Designing a minibinder against a HigA family antidote protein

The binder covers a largely helical surface of the target, with adjoining loops, where acidic side chains lie beside hydrophobic and aromatic ones. The target is a HigA family addiction module antidote protein from Nitrosomonadaceae, and the 83-residue binder meets it mainly through four strands. Every structure and every effect on binding described here is predicted by computer, not measured.

Target sequence: MITKDNRRNLISHPGEILKGEFLEPLGISVYALANAIGVPRTRLNDIVLKRRGISADTALRLARFFDMTPNYWLNLQTHYDLVMAETEPENTLAKVLTLKDIKKEAVHA

Starting binder: DDAELRRRARRSPAVAAILGDDFEVIRARRRRLPLGVSRYSFIARAGGRIVALLIYFTPDGPRAVSDLSEATARRLVAAILAL

Folding the sequences together gives this model.
């Protein structure tokens, strides 16, 4: 059974994917990557430590370095952000009205 | 284990039907997670570019992250499930 808390614990941060699926298997250090893509080492350290997300700028630089599209990195980030927002304990998403709710009100007004 | 997954992916007619006959599997790795969930990372070079796919296999079905169209991603996920 997968609950909100379990979903948060199961989702991989994009930095975990970068480190575990790309850097480690290829033998590339954070220092070497930062140097190659021209960003501060602290930016990449924060990403792999799951303190910072992958920005569009970082996604473009990673895409060029790995010879891939930036969409992979952006989609990882978006998926992570959605799960985290959907599972936030104090979110007010249940209070958001639907288009159907608004159309019903508009017809009677 | 990883090497065997890469070999099976490279030899799969279903994967070849999607990526063409001339591709290289760079990474194929399954990581087991709690609650019957697993995560599969698939990375290949095809047609001069990298194709990357991350799949969560959950009891409710697969969920994938990629830069492929939804239709292509769905086909590739199905091919990987058959491995």
């Amino acid at each position: 059974m997968i609950t909100k808390d379990n979903r948060r614990n199961l989702i991989s941060h994009p930095g975990e994917i970068l480190k575990g699926e790309f850097l480690e298997p290829l033998g590339i250090s954070v220092y070497a990557l930062a140097n190659a893509i021209g960003v501060p080492r602290t930016r990449l350290n924060d990403i792999v430590l799951k303190r910072r997300g992958i920005s569009a700028d970082t996604a473009l630089r990673l895409a060029r370095f790995f010879d891939m599209t930036p969409n992979y990195w952006l989609n990882l980030q978006t998926h992570y952000d959605l799960v985290m927002a959907e599972t936030e304990p104090e979110n007010t998403l249940a209070k958001v009205l639907t288009l159907k709710d608004i159309k019903k009100e508009a017809v009677h007004a | 284990d990883d090497a065997e997954l890469r070999r099976r992916a490279r030899r799969s007619p279903a994967v070849a039907a999607i990526l063409g006959d001339d591709f290289e599997v760079i990474r194929a790795r399954r990581r087991r997670l709690p609650l019957g969930v697993s995560r599969y990372s698939f990375i290949a070079r095809a047609g001069g570019r990298i194709v990357a796919l991350l799949i969560y296999f959950t009891p409710d079905g697969p969920r994938a992250v990629s830069d492929l169209s939804e239709a292509t991603a769905r086909r590739l996920v199905a091919a990987i499930l058959a491995l």

All mutations are in the binder, and partner residues are marked as the target's. Each mutant is built on, and compared with, the incumbent, the best design so far.

Is p.Ala52Gly + p.Ser66Phe a gain or a loss for binding? Result: a large predicted loss. Ala52, on strand 3, rests against target Tyr72, whereas glycine only grazes target Met68 and Tyr72. Loop residue 66 keeps its backbone hydrogen bond to target Asn75. Losing the methyl group may loosen the fit, though either mutation could be responsible.

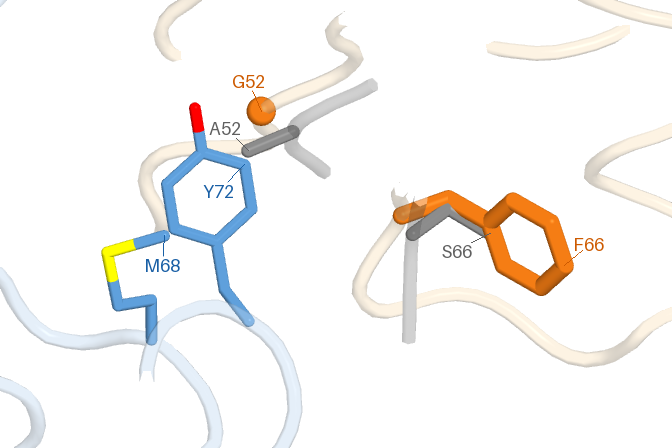
The p.Ala52Gly + p.Ser66Phe sites with target Met68 and Tyr72, showing old side chains in gray, new ones in orange and target residues in blue. Each close-up shows one of several predicted models, with close polar atoms joined by dashes; some don't hold up in repeat predictions, and the text doesn't count them.

Should p.Leu54Met + p.Asp67Tyr go into affinity maturation? Result: no; predicted binding falls sharply. Leu54, on strand 3, touches target Ile17, and the binder's loop residue Asp67 hydrogen-bonds to target Thr69. The mutant cannot be placed reliably on the target, so its contacts offer no explanation.

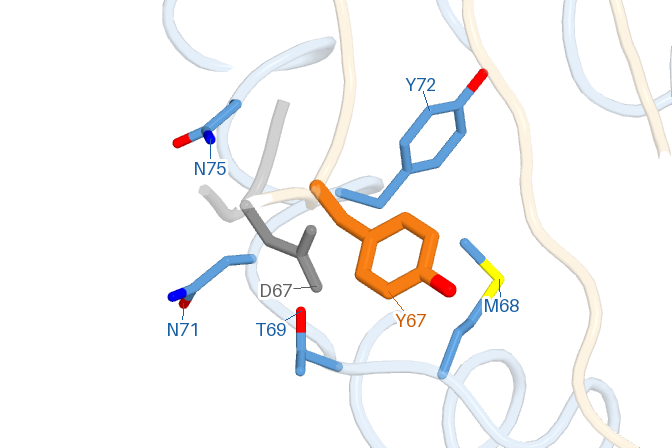
The p.Asp67Tyr site with target Met68, Thr69, Asn71, Tyr72 and Asn75.

Does p.Arg31His + p.Arg39Asn hurt binding? Result: yes, the prediction is weaker. Arg31, on strand 1, trades its salt bridge with target Glu16 for a histidine hydrogen bond to target Glu21. Arg39, on strand 2, bridges both glutamates and hydrogen-bonds to target Ser12; asparagine merely brushes target Leu10. This acidic patch probably prefers long, positive side chains.

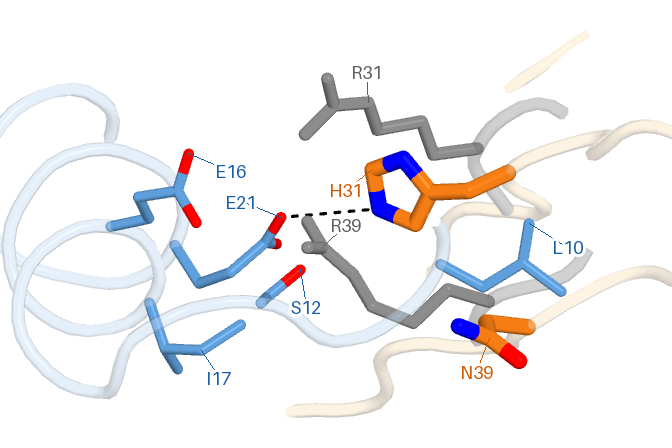
The p.Arg31His + p.Arg39Asn sites with target Leu10, Ser12, Glu16, Ile17 and Glu21.

Is p.Ala52Phe worth pursuing? Result: no, it is predicted to bind far worse. Alanine's contact with target Tyr72 gives way to an uncertain binding arrangement. As this is the only mutation, it suggests there is no room here for a ring.

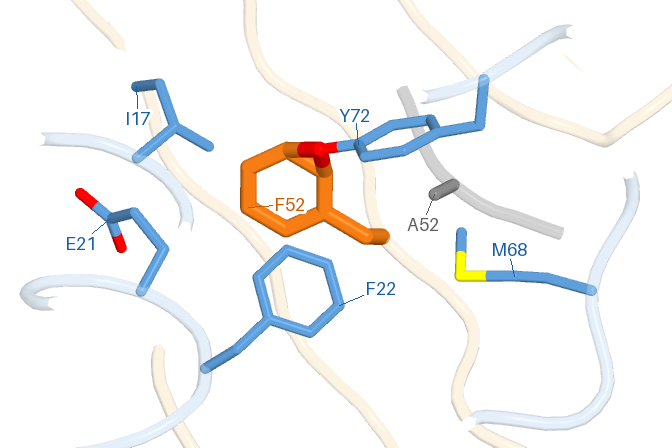
The p.Ala52Phe site with target Ile17, Glu21, Phe22, Met68 and Tyr72.

Would you call p.Arg45Lys + p.Val65Ala a gain or a loss? Result: a predicted loss. Position 45 has no lasting target contact with either side chain. Val65, on strand 4, lies against target Asn75, Leu76 and His79, but alanine no longer reaches the histidine. Reduced coverage is a plausible cause, and Arg39 also loses its salt bridge with target Glu16.

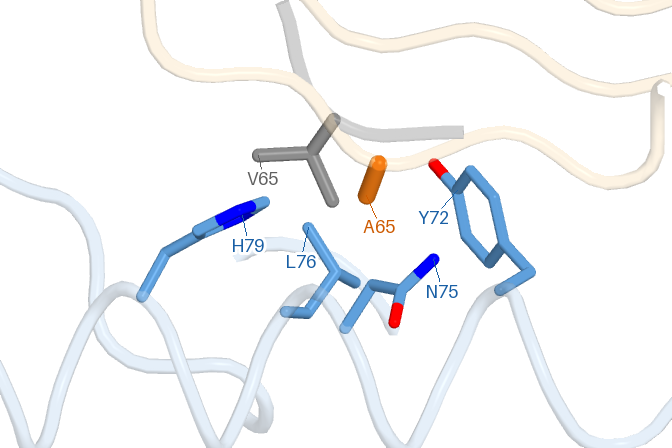
The p.Val65Ala site with target Tyr72, Asn75, Leu76 and His79.

Should p.Arg39Gln + p.Ile43Leu be taken forward? Result: no; it is expected to undermine binding. Neutral Gln39 forms none of arginine's salt bridges and only skims target Ser12 and Glu21. On the same strand, Leu43 keeps isoleucine's contact with target Phe22 and adds target Leu26. The missing arginine is the likelier culprit.

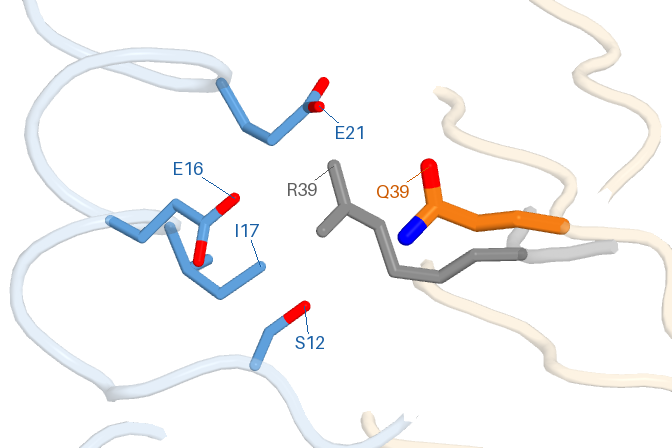
The p.Arg39Gln site with target Ser12, Glu16, Ile17 and Glu21.

Does p.Ser41Ala + p.Leu53Met hurt binding? Result: no, it helps in the prediction, and becomes the incumbent. On strand 2, Ala41 gives up serine's hydrogen bond to target Glu21 but stays against it, while binder Arg29 gains a salt bridge to that glutamate. Met53, like leucine, hardly meets target Tyr72. Removing the hydroxyl may free the glutamate for a charged partner, although neither mutation is tested alone.

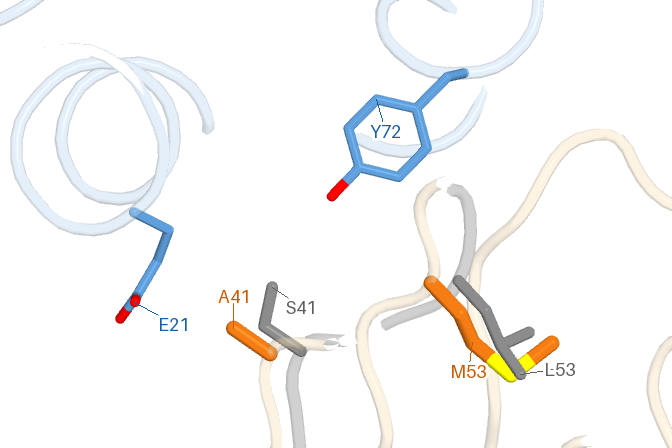
The p.Ser41Ala + p.Leu53Met sites with target Glu21 and Tyr72.

Is p.Ala52Ile worth pursuing? Result: no, modelled binding is much poorer. Where alanine sits against target Tyr72, isoleucine leaves the complex without a trustworthy placement. Even a branched aliphatic side chain appears too large.

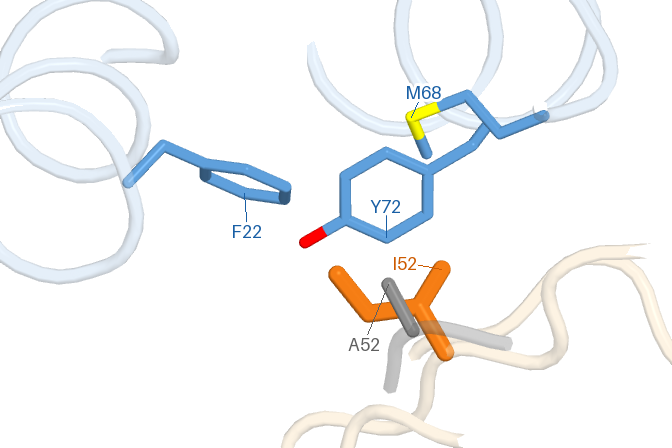
The p.Ala52Ile site with target Phe22, Met68 and Tyr72.

Is p.Ile26Val + p.Ala52Arg a gain or a loss? Result: a heavy predicted loss. Ile26, on strand 1, touches target Leu26 in the incumbent, but the mutant's contacts cannot be established. A long, charged residue at 52 probably crowds target Tyr72, as other enlargements seem to, though Val26 may contribute.

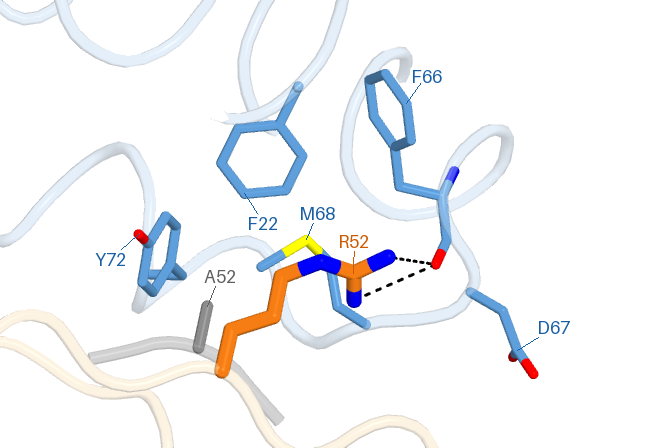
The p.Ala52Arg site with target Phe22, Phe66, Asp67, Met68 and Tyr72.

Should p.Arg27Trp + p.Ser66Leu go into affinity maturation? Result: no; computed binding drops steeply, with no dependable docking. Arg27, on strand 1, hydrogen-bonds to the backbone of target Gly20, pairs with target Glu21 and lies against target Pro25. Tryptophan cannot supply that charge. Leu66 might also disturb the loop that bonds to target Asn75.

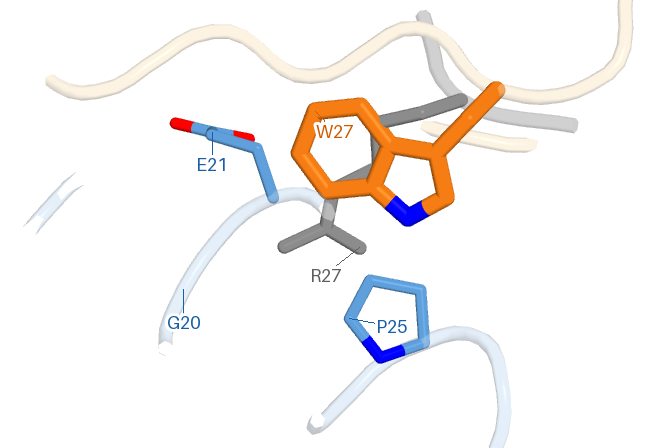
The p.Arg27Trp site with target Gly20, Glu21 and Pro25.

Does p.Val65Tyr + p.Asp67Asn hurt binding? Result: yes, it is predicted to. Tyr65 keeps valine's contacts and adds a hydrogen bond to target His79. Asn67 touches target Met68 but lacks aspartate's hydrogen bond to target Thr69. The cost could lie in that loop or in tyrosine's hydroxyl; the pair does not separate them.

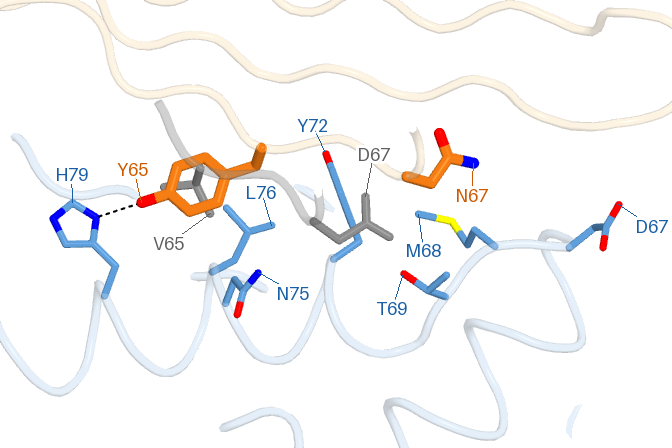
The p.Val65Tyr + p.Asp67Asn sites with target Asp67, Met68, Thr69, Tyr72, Asn75, Leu76 and His79.

Is p.Val65Phe worth pursuing? Result: yes, it is predicted to bind better, and joins Ala41 and Met53 in the incumbent. Phenylalanine meets target Asn75, Leu76 and His79, as valine does, and its broad nonpolar ring probably covers them more fully. Binder Ile50 also shifts its backbone hydrogen bond from target Asp67 to target Phe66.

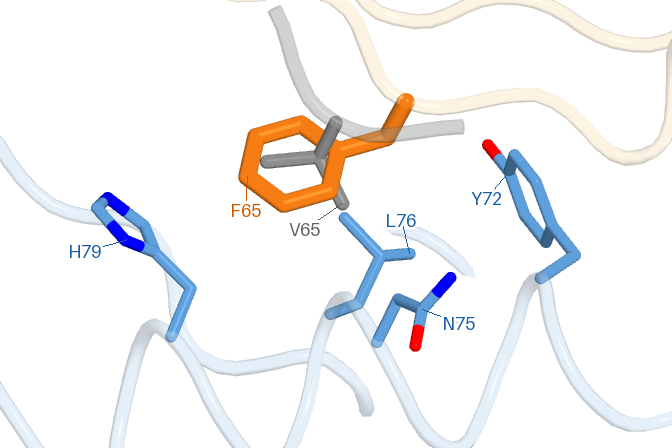
The p.Val65Phe site with target Tyr72, Asn75, Leu76 and His79.

Would you call p.Arg39His + p.Ile43Phe a gain or a loss? Result: a large predicted loss, with the binder's position unresolved. Histidine is shorter than arginine and mostly neutral, so probably cannot serve both target Ser12 and Glu21. Phe43 may also crowd target Phe22, which isoleucine already touches.

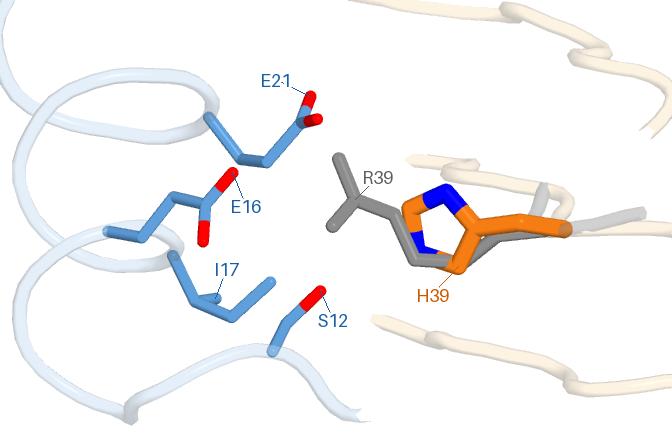
The p.Arg39His site with target Ser12, Glu16, Ile17 and Glu21.

Should p.Ala41Arg be taken forward? Result: no; it is expected to weaken binding greatly. Arg41 adds a salt bridge to target Glu21, which alanine only touches, but Arg39 loses its own, and Ile50 loses its backbone bond to target Phe66. The bulky newcomer seems to displace an established partner, so an attractive charge is not enough.

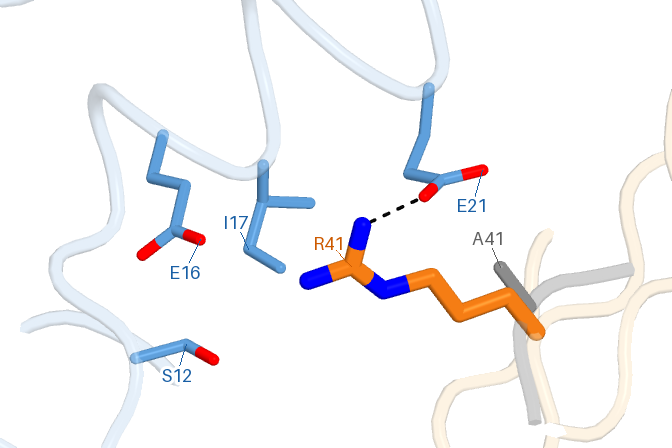
The p.Ala41Arg site with target Ser12, Glu16, Ile17 and Glu21.

Does p.Arg63Leu + p.Asp67Asn hurt binding? Result: yes, severely in the prediction. Arg63, on strand 4, reaches target His79, while leucine finds no stable partner. The binder's Asp67 touches target Met68 and hydrogen-bonds to the backbone of target Thr69; asparagine only brushes target Asp67. Both mutants carrying Asn67 do worse, hinting that the carboxylate matters, but neither isolates it.

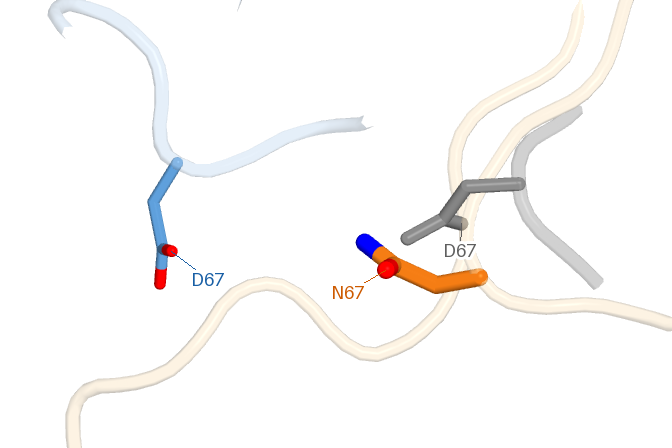
The p.Asp67Asn site with target Asp67, the old binder laid onto the new pose.

Is p.Tyr56Glu + p.Arg63Lys worth pursuing? Result: no, predicted binding is far weaker. Tyr56, on strand 3, lies against target Ile11 and hydrogen-bonds to both the side chain and backbone of target Ser12. Glutamate retains only the side-chain bond. Lys63 still touches target His79, so exchanging the ring for an acid is the likelier cause.

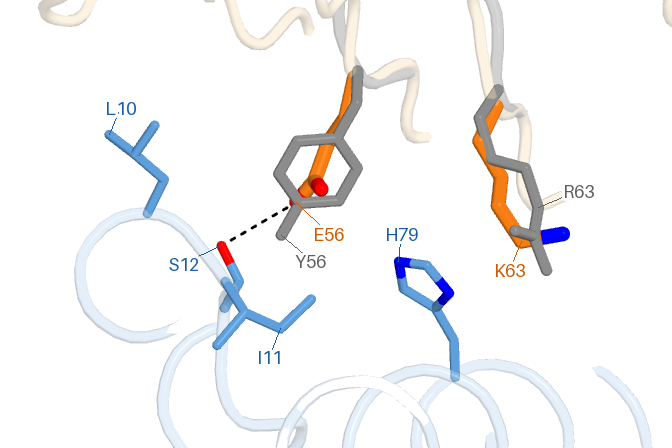
The p.Tyr56Glu + p.Arg63Lys sites with target Leu10, Ile11, Ser12 and His79.

Is p.Arg27Glu + p.Ala41Val a gain or a loss? Result: a steep predicted loss. Glu27 still touches target Pro25, but loses the bond to target Gly20 and brings negative charge beside target Glu21, formerly a salt-bridge partner. Val41 touches that glutamate as alanine does. Repulsion is the natural explanation, possibly compounded by valine's bulk.

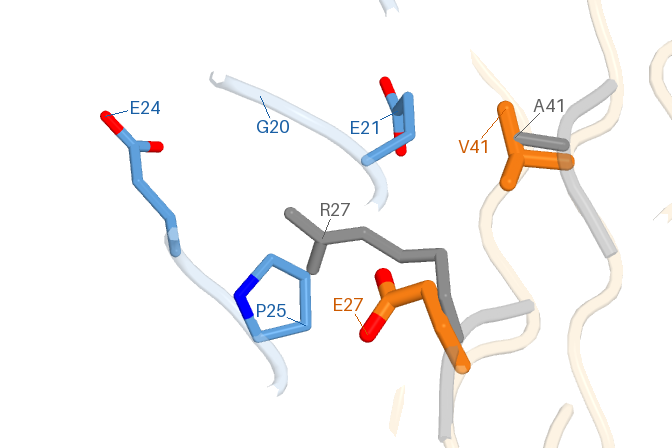
The p.Arg27Glu + p.Ala41Val sites with target Gly20, Glu21, Glu24 and Pro25.

Should p.Ile43Val + p.Ala71Glu go into affinity maturation? Result: yes; it is predicted to boost binding and becomes the incumbent. Val43 keeps isoleucine's contact with target Phe22, while position 71, in helix 3, has no persistent target contact before or after. Ala52 loses touch with target Met68. These contacts do not explain the gain, and neither mutation can claim it alone.

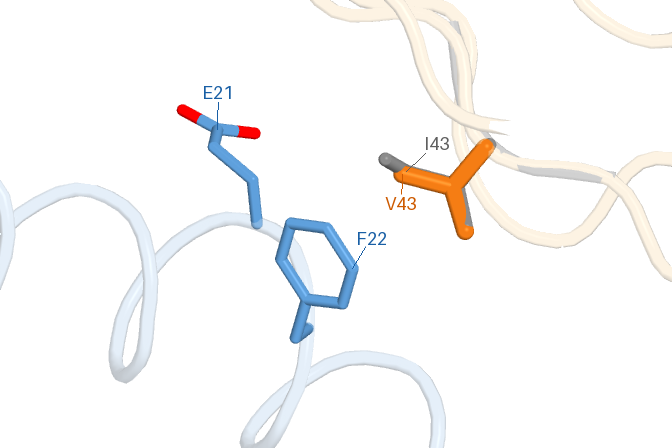
The p.Ile43Val site with target Glu21 and Phe22.

The best design overall carries p.Ser41Ala + p.Ile43Val + p.Leu53Met + p.Val65Phe + p.Ala71Glu. It is predicted to bind far better than the start, with a confidently modelled interface.

Final binder: DDAELRRRARRSPAVAAILGDDFEVIRARRRRLPLGVSRYAFVARAGGRIVAMLIYFTPDGPRAFSDLSEETARRLVAAILAL

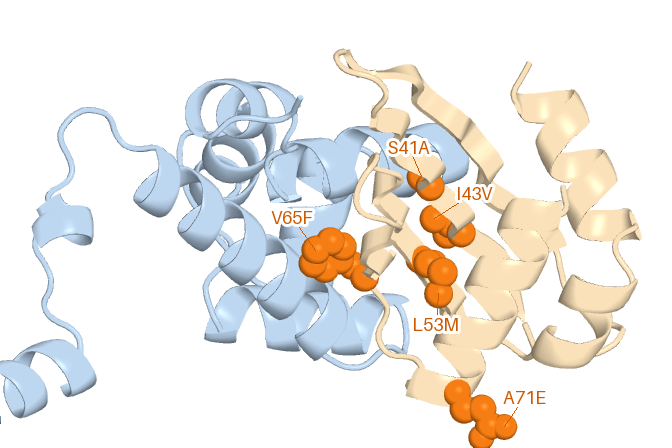
The whole final complex, with the target in pale blue, the binder in pale orange and side chains that differ from the start as orange spheres.

What does this target want from a binder? The predictions favor arginines at binder positions 27, 29, 31 and 39, facing the acidic patch of target Glu16 and Glu21, with a small alanine at 41 among them. They favor alanine at 52 against target Phe22 and Tyr72, a modest aliphatic residue at 43 beside target Phe22, and phenylalanine at 65 over target Asn75, Leu76 and His79. The best design also retains Tyr56 at target Ser12, Arg63 at target His79, Asp67 at target Thr69, and nonpolar Ile50 and Leu54 against target Met68 and Ile17.

The predictions argue most directly against enlarging position 52 or putting arginine at 41. With less certainty, because the mutations come in pairs, they also discourage replacing Arg27 or Arg39, shrinking position 52 or 65, and giving up Tyr56 or the binder's Asp67.